User: The target is a transposase IS200-like domain-containing protein from Pseudomonadota, and the binder is a nanobody. Everything said here about structure and effect is computed by models, and no experiment has yet checked any of it.

Target sequence: MPRRPRVLLSEYPLHIVQRGINREPCFFAEEDYHCYLHWLEEAAQSCGCAIHAYVLMTNHVHLLLTPSESGTPARLMQSLGRRYVQYVNRF

Starting nanobody: EVKLVESGGGLVQPGGSLRLSCAASGSDSNFIVMGWYRQTPGKQRDLVADILRRGITYYGDSVKGRFTISRDNTKNTVYLQMNSLKPEDTAVYYCYGLSSRGRRYWGQGTQVTVSS

In silico complex, binder last:
């Protein structure tokens, strides 16, 4: 197989797994999932990423996404995480 | 059926103020989140601000400190006080709501124009 130090950032599907801190639950009630998905959609649009699939489990999240040519999946995850952590930590 | 009705848009000079209102009605209008997006022609819509049922607010970076979102849960209404308006705030402003059933609803939009 020839060496491929190829760019894997844009136009290539990424599988992201994110866990709750200290194995604590990420989601505590049904409306928490709805809020997360709302902000996921907003962040994906603003950061140029297409969301193909997601699995939201009590203590971790799986996302399958593809960044566009100018997409920034790291900014997506930072923006989404900031918004959702503020929501959850309010109480 | 759920309806979101915006009002309060208009023409204003730079540095001026406007207050937008959006009244929600219908069977699925128990909103977890209410808020405002804006869109200029040829561009994607941008989040302006949103507010949770419990009053937690979020603002887009370009409006932070100038705009204030509030909601009256008894009237099922969200407000956007827009101060220190700039020409770049010119857009169609859309009210939205995220219902407790996880559905998103949009208003028809109201035009805000900031121009000398």
């Amino acid at each position: 197989m020839p060496r491929r130090p190829r760019v894997l950032l844009s136009e290539y599907p990424l599988h992201i797994v994110q866990r709750g801190i200290n194995r604590e639950p990420c989601f505590f009630a049904e409306e928490d999932y709805h809020c997360y998905l709302h902000w996921l959609e907003e962040a994906a649009q603003s950061c140029g990423c297409a969301i193909h699939a997601y699995v939201l489990m009590t203590n971790h999240v799986h996302l399958l996404l593809t960044p566009s040519e100018s997409g920034t999946p790291a900014r997506l995850m930072q923006s989404l995480g900031r918004r959702y952590v503020q929501y959850v930590n309010r109480f | 059926e759920v309806k979101l009705v915006e009002s309060g848009g208009g023409l204003v000079q730079p540095g001026g103020s406007l207050r937008l209102s959006c009244a929600a009605s219908g069977s699925d209008s128990n909103f977890i989140v209410m808020g405002w997006y804006r869109q200029t022609p040829g561009k994607q819509r941008d989040l302006v601000a949103d507010i949770l049922r419990r009053g937690i607010t979020y603002y887009g970076d370009s409006v932070k400190g100038r705009f204030t979102i509030s909601r009256d849960n008894t009237k099922n209404t969200v407000y956007l006080q827009m101060n220190s308006l700039k020409p770049e705030d010119t857009a169609v402003y859309y009210c939205y709501g995220l219902s407790s059933r996880g559905r998103r609803y949009w208003g028809q939009g109201t035009q805000v124009t900031v121009s000398s």

Take a first variant with R54D, Y58F, S100R and G102L together. How does it fare against the starting design?

Reply: It is a large predicted loss, so the starting design remains the working design. Counting straight along each chain, R54 and Y58 sit in the nanobody's CDR2, and S100 and G102 in its CDR3. In the working design, R54 packs against the target's F91 and Y58 against the target's R83, while S100 and G102 only graze the target's H34. The variant gives no trustworthy pose, so its new contacts can't be described. One likely contributor is R54D, which swaps a long side chain for a short one of opposite charge, but with four replacements made together the blame can't be assigned.

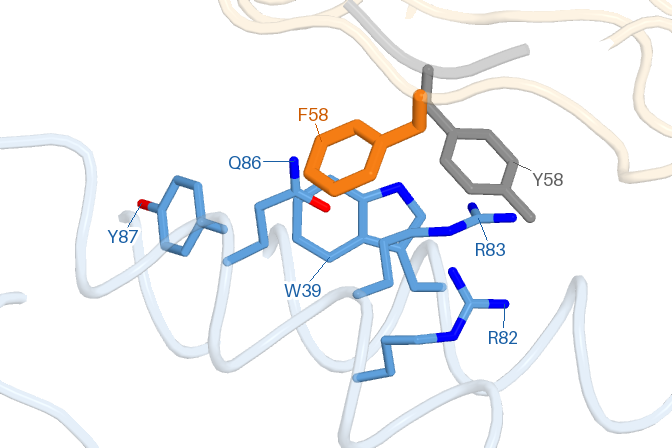
Y58F in close-up, with the target's W39, R82, R83, Q86 and Y87; the old side chain is gray, the new one orange and the target's residues blue. Dashes in these pictures mark polar contacts in a single prediction; the text follows the consensus of the predictions, so the two can differ.

User: What about D50S with Y96S, which puts a small serine in both CDR2 and CDR3?

Reply: That pair is a predicted loss, and neither replacement is kept. Before the change, D50 in CDR2 forms a salt bridge with the target's R83. Y96 in CDR3 both packs on the target's H38 and hydrogen-bonds to it. The model can't place the variant reliably, so what the serines touch is unknown. Serine has no charge to pair with R83 and no aromatic ring to lay against H38, which probably explains at least part of the loss. The two effects can't be separated.

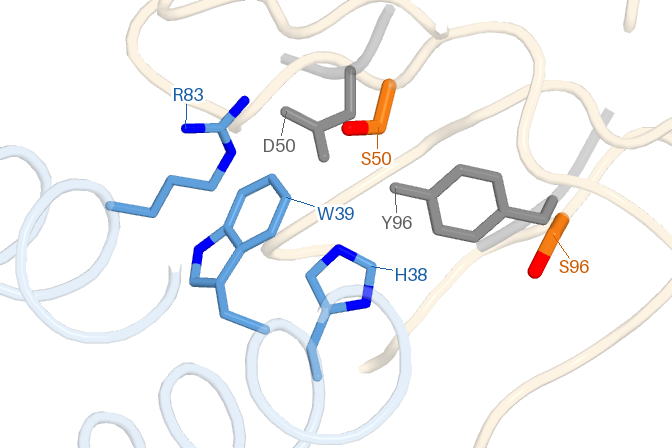
D50S and Y96S in close-up, with the target's H38, W39 and R83.

User: Now F31L, I56V, Y58F and G102L. Two of those were in the first variant, and the others look mild.

Reply: Mild or not, the combination is a large predicted loss, and the working design stands. F31, in CDR1, has no steady contact with the target to begin with, and G102 barely meets H34. The two CDR2 residues do more: I56 packs on the target's R90, and Y58 on its R83. Again there is no dependable pose to compare. Y58F removes only a hydroxyl and I56V only a little bulk, so the starting contacts don't explain why the drop is so big. All that can be said is that Y58F and G102L have now appeared together in two losing combinations.

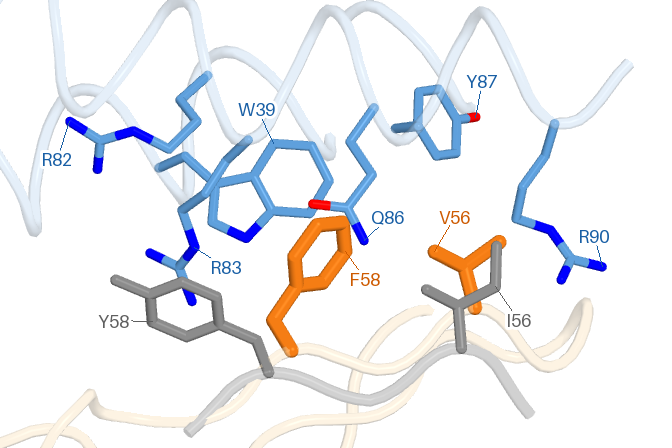
Y58F and I56V in close-up, with the target's W39, R82, R83, Q86, Y87 and R90.

User: Next, I32L in CDR1 with L98V in CDR3. Both swap one greasy side chain for another.

Reply: The result is a predicted loss, and both original residues stay. In the working design I32 packs on the target's E31, and L98 packs on H34 and H38, which lie further along the same helical part of the target. The variant's pose is too uncertain to show what replaces those contacts. Valine is smaller than leucine, so V98 may cover the two histidines less well. That is only an inference, because I32L changes at the same time.

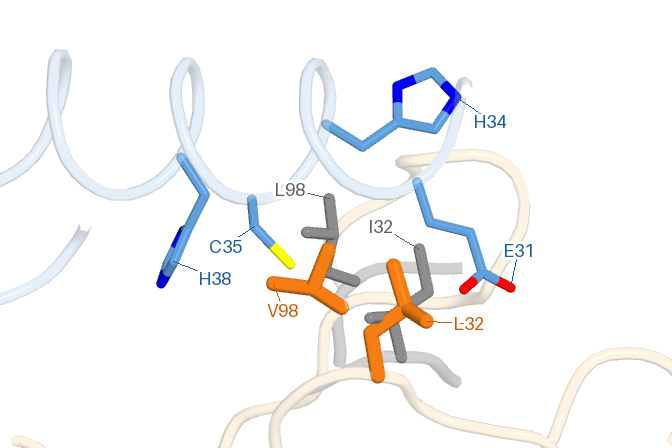
I32L and L98V in close-up, with the target's E31, H34, C35 and H38.

User: And I32W with R53N? One brings in a much larger side chain, and the other removes a charge.

Reply: This variant is a large predicted loss, so I32 and R53 are retained. Both residues face the target's E31: I32 from CDR1 by packing, and R53 from CDR2 through a salt bridge. No pose for the variant can be trusted. Asparagine is uncharged and can't form that salt bridge, which is a reasonable partial explanation. Whether the bulk of W32 does harm as well can't be told from this pair.

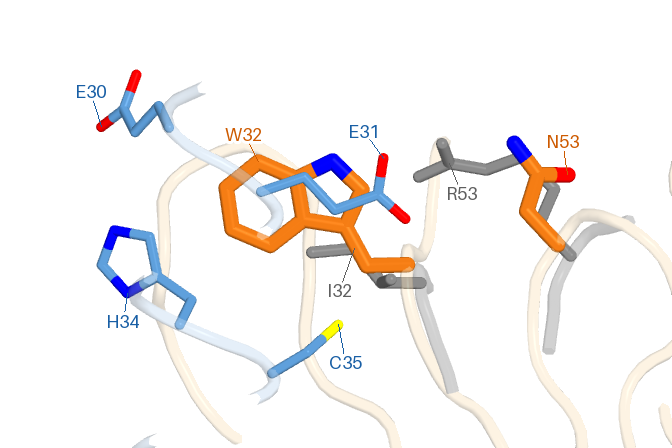
I32W and R53N in close-up, with the target's E30, E31, H34 and C35.

User: What happens with I56V and R104K, which keep the general character of both side chains?

Reply: Essentially nothing: the variant is predicted to be level with the working design, and neither replacement is carried forward. This time the pose can be read. In CDR2, I56 packs on the target's R90, whereas V56 packs on the neighboring Q86. In CDR3, R104 forms a salt bridge with the target's E41. K104 keeps that bridge and also packs on and hydrogen-bonds to H38. Lysine has the same positive charge as arginine, which probably helps explain why so little changes.

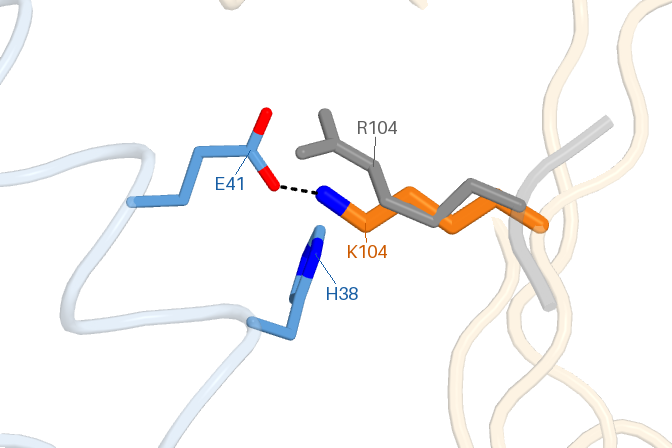
R104K in close-up, with the target's H38 and E41.

User: I32L comes back here, now with V33I, S100R and R101S. Does the company it keeps matter?

Reply: It seems to, since this set is a predicted gain. All four replacements are carried forward, and the working design now has L32, I33, R100 and S101. In CDR1, L32 still packs on the target's E31 and now reaches C35 too. I33 packs on C35, H38 and W39, where V33 only brushed the first two. In CDR3, S100 had grazed H34, while R100 packs on E31 and forms a salt bridge with it. S101 touches H34 as lightly as R101 did. A positive side chain opposite a negative one, beside fuller greasy contact, is a plausible source of the gain, though the four can't be ranked against each other.

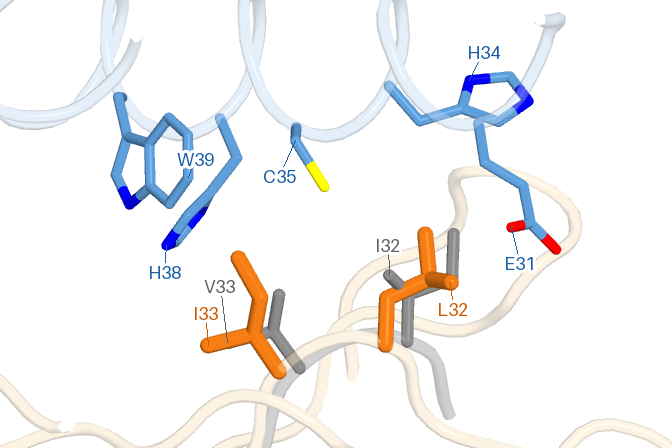
I32L and V33I in close-up, with the target's E31, H34, C35, H38 and W39.

User: Starting from that design, what do L52I in CDR2 and Y96D in CDR3 do?

Reply: Together they give a further predicted gain, and both join the working design. The direct contacts actually shrink. L52 packs on the target's W39 and Y87, while I52 is listed on W39 alone. Y96 had packed on and hydrogen-bonded to H38, and D96 hardly touches it. Other parts of the binder pick up polar contacts: Y37 bonds to the target's E42, D50 to W39, and the side chain of R54 to the backbone of Y87. L98 loses its packing on C35. The new hydrogen bonds may outweigh what is given up, but the contacts don't show which replacement brings them about.

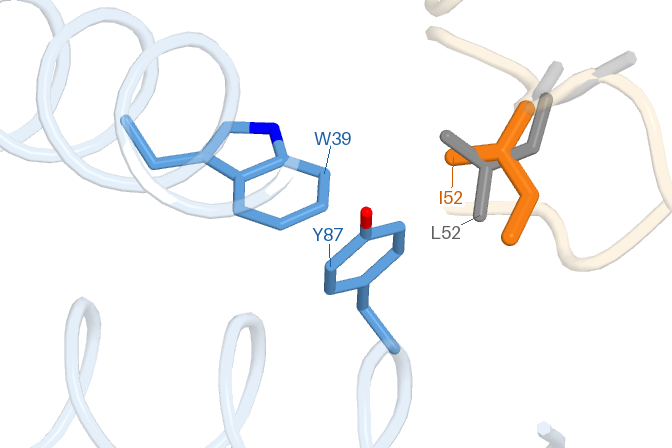
L52I in close-up, with the target's W39 and Y87.

User: Then I56N by itself. Is a polar residue acceptable where isoleucine was packing?

Reply: Yes, it is a predicted gain, and because it is a single replacement the credit belongs to N56, which is carried forward. I56 packs on the target's Q86 and R90, while N56 just skims Q86. Nearby, Y58 gains a hydrogen bond to the target's S79, and the framework residue D61 gains a salt bridge with R75. Y37 loses its bond to E42. A likely reading is that a greasy side chain earns little beside polar Q86 and charged R90, so exchanging it for a small polar one costs little and goes along with better contacts next door.

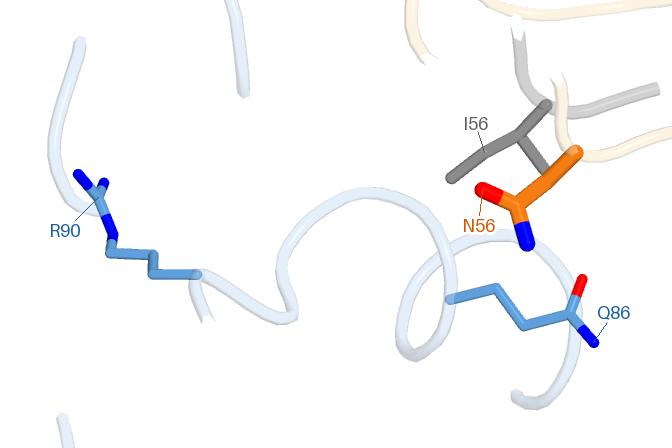
I56N in close-up, with the target's Q86 and R90.

User: With Y58 now bonded to S79, what does Y58D do alongside G102R?

Reply: That variant is a predicted loss, and the working design keeps Y58 and G102. D58 still packs on the target's R83 and adds a salt bridge with it, but the bond to S79 is gone. R102 packs on H34 and L37, where G102 had barely met H34. Other hydrogen bonds appear as well, from Y37 to E42 and from the backbones of T57 and R100 to Q86 and H34. Against that, the framework contacts of Q44 and R45 with the target's Q45, and of L47 with E42, disappear. The extra charge pairing may add little because D50 already serves R83. The loss can't be pinned on either replacement.

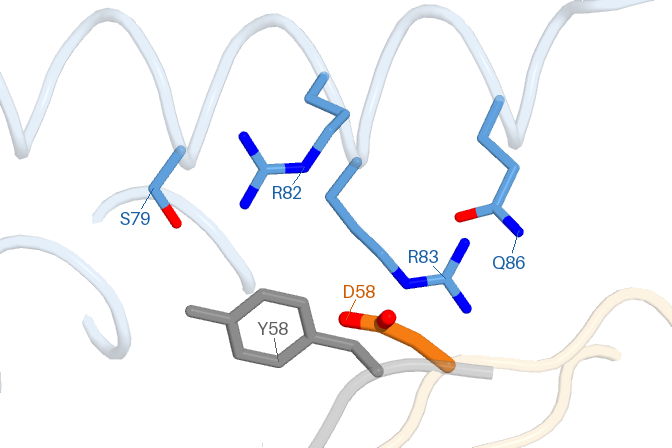
Y58D in close-up, with the target's S79, R82, R83 and Q86.

User: What if L32 is trimmed to valine, L32V, and G102N is made at the same time?

Reply: The prediction is a large loss, and neither replacement is adopted. L32 packs on the target's E31 and C35, but V32 keeps only E31. N102 does pack on H34, an improvement on G102's faint touch, and R104 gains a salt bridge with E42. As in the previous variant, the framework contacts of Q44, R45 and L47 with Q45 and E42 are lost. Valine's smaller size probably accounts for the missing contact with C35, but not clearly for a drop of this size.

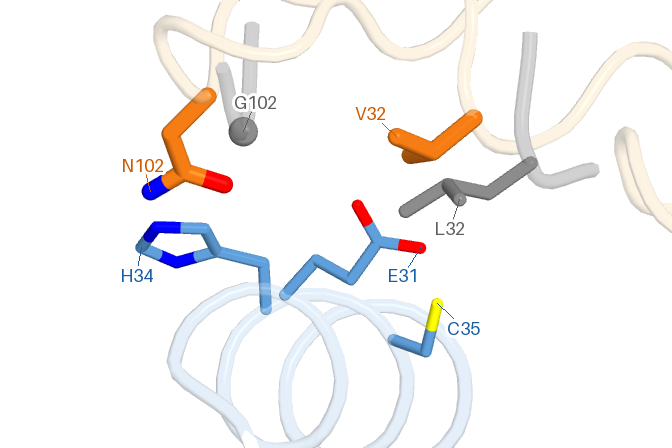
L32V and G102N in close-up, with the target's E31, H34 and C35.

User: How about histidine at two arginine positions, R54H and R100H?

Reply: It is a large predicted loss, so both arginines stay. In CDR2, the side chain of R54 hydrogen-bonds to the target's backbone at Q86, Y87 and N89. H54 makes none of those bonds and packs on R90 instead. In CDR3, R100 has a salt bridge with E31, and H100 keeps packing there with only a hydrogen bond. Y58's bond to S79, D61's bridge to R75 and L47's packing on E42 vanish too. Histidine is shorter than arginine and mostly uncharged at neutral pH, which fits both direct changes, but the pair doesn't show which matters more.

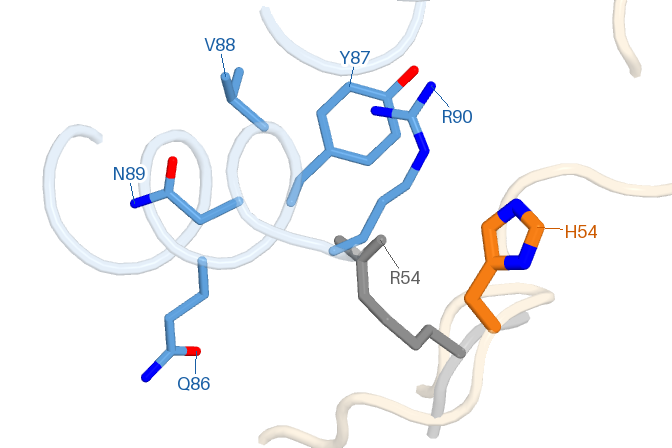
R54H in close-up, with the target's Q86, Y87, V88, N89 and R90.

User: Then isolate that CDR2 position. What does R54Y do alone?

Reply: Alone, it is still a large predicted loss, which ties the drop to losing R54. The working design is unchanged. Y54 packs on the target's R90, just as H54 did, and the bonds to the backbone of Q86, Y87 and N89 are gone. D50 also loses its bond to W39, Y58 its bond to S79, and D61 its bridge to R75. Arginine has several groups able to hydrogen-bond and tyrosine has a single hydroxyl, so tyrosine is probably a poor stand-in here, despite its large aromatic ring.

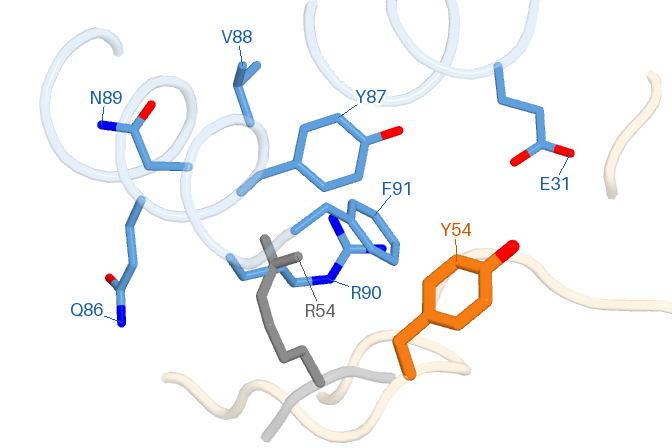
R54Y in close-up, with the target's E31, Q86, Y87, V88, N89, R90 and F91.

User: Another single replacement: L98P, in CDR3.

Reply: This is also a large predicted loss, and L98 is kept. L98 packs on the target's H34, C35 and H38, whereas P98 holds on to H38 only. Y37 and R104 gain polar contacts with E42, but R45's backbone bond to Q45, L47's packing on E42 and R54's bond to the backbone of Y87 are lost. Proline's smaller side chain probably can't cover the same patch as leucine.

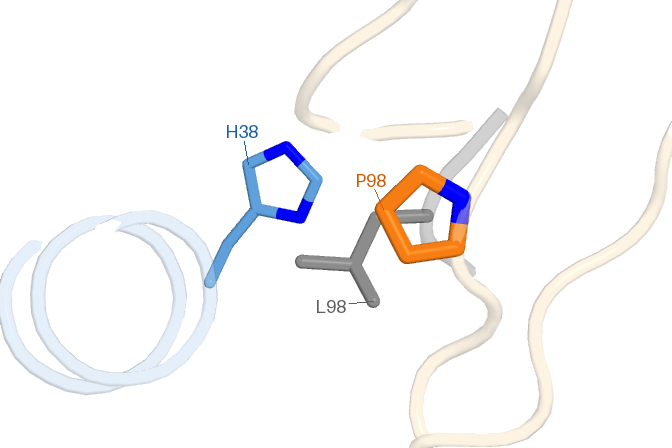
L98P in close-up, with the old binder laid onto the new pose and the target's H38 shown.

User: I33L moves a branch in the side chain without changing its size. What happens when it is paired with R104K?

Reply: The pair is a large predicted loss, and I33 and R104 remain. L33 still packs on the target's H38 and W39 but no longer on C35, so the isomer isn't an equal substitute in this model. K104 barely meets H38 and loses the salt bridge with E41. The earlier R104K variant kept that bridge and came out level, so lysine doesn't always break it. L47's contact with E42 and Y58's bond to S79 go as well. The contacts don't settle which replacement does the damage.

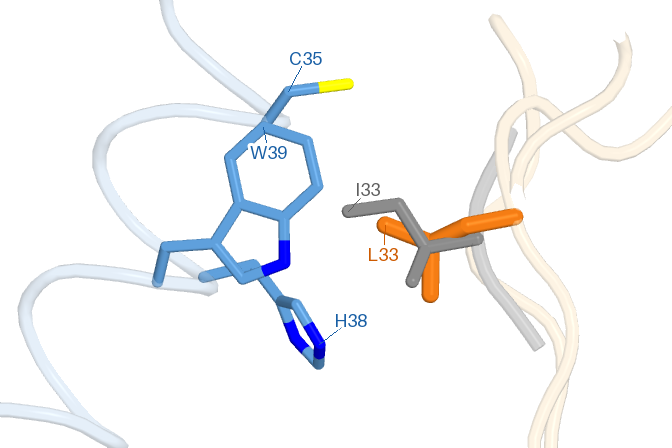
I33L in close-up, with the target's C35, H38 and W39.

User: And a broader set: I33V, Y58D, R100L and R104E?

Reply: It is a large predicted loss, and none of the four is kept. The working design has I33 on the target's C35, H38 and W39, Y58 on S79 and R83, R100 paired with E31, and R104 paired with E41. No reliable pose comes back for the variant. R100L removes a positive charge that faces one glutamate, and R104E sets a negative charge against another, so lost charge pairing is a fair suspicion. The individual shares are unknown.

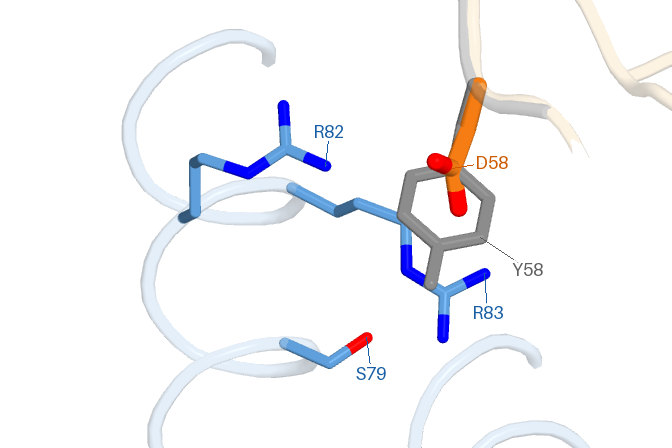
Y58D in close-up, with the variant laid onto the earlier design's pose and the target's S79, R82 and R83 shown.

User: If E31 likes a positive partner, does L32R help, here combined with N56H?

Reply: No, the combination is a large predicted loss, and L32 and N56 stay. R32 does form a salt bridge with the target's E31 while still packing on it, but the contact with C35 is lost. H56 packs on R90, where N56 only skimmed Q86. Elsewhere, Q44 loses its packing on Q45, I52 its packing on Y87, and R54 its bond to the backbone of Y87. R100 already pairs with E31, so a second positive charge may bring little in return for the greasy contact it replaces.

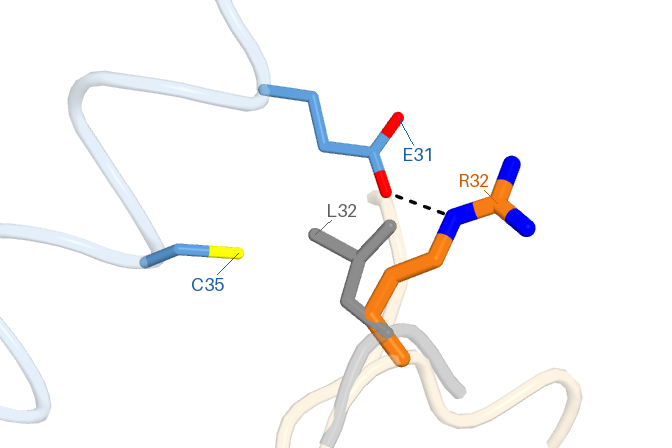
L32R in close-up, with the target's E31 and C35.

User: So which design comes out on top, and how does it differ from the start?

Reply: It is the working design reached with I56N, a large predicted gain over the start. It carries I32L, V33I, L52I, I56N, Y96D, S100R and R101S, and its modelled pose is confident.

Final design: EVKLVESGGGLVQPGGSLRLSCAASGSDSNFLIMGWYRQTPGKQRDLVADIIRRGNTYYGDSVKGRFTISRDNTKNTVYLQMNSLKPEDTAVYYCDGLSRSGRRYWGQGTQVTVSS

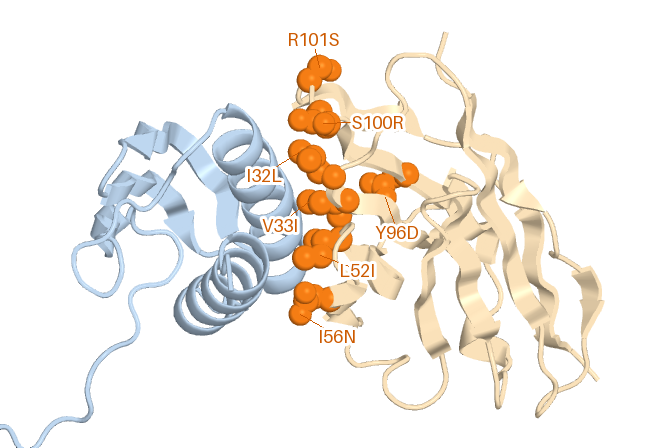
The whole final complex, with the target in pale blue, the binder in pale orange, and the side chains that differ from the start as orange spheres.

User: What does this target want from a binder?

Reply: The predictions favor greasy side chains of the right shape against the helical patch around C35, H38 and W39. In the final design that means L32, I33 and L98, with I52 on W39 and Y87. L98 has the firmest support, since proline alone is costly there. At 32, valine, tryptophan and arginine all appear in losing combinations, and at 33 so do leucine and valine.

Around that patch, they favor charges that match the target's. R100 faces E31, R104 faces E41, and D50 faces R83. Lysine at 104 is level in one pair and part of a large loss in another, so arginine is the safer choice.

At 54, they favor a long side chain rich in hydrogen-bonding groups to hold the backbone at Q86, Y87 and N89. Arginine does this, and tyrosine alone is a large loss. At 58, tyrosine bonds to S79 and packs on R83, while phenylalanine and aspartate have appeared only in losing combinations. At 56, small and polar asparagine is favored over isoleucine.

What to avoid, on these predictions, is giving up R54 or L98, or trading greasy contact at 32 for another charge near E31. Replacing G102 is also doubtful: leucine, arginine and asparagine there all came with losses, though never alone. New contacts are no guarantee either, as several losing variants gained some while losing others across the interface.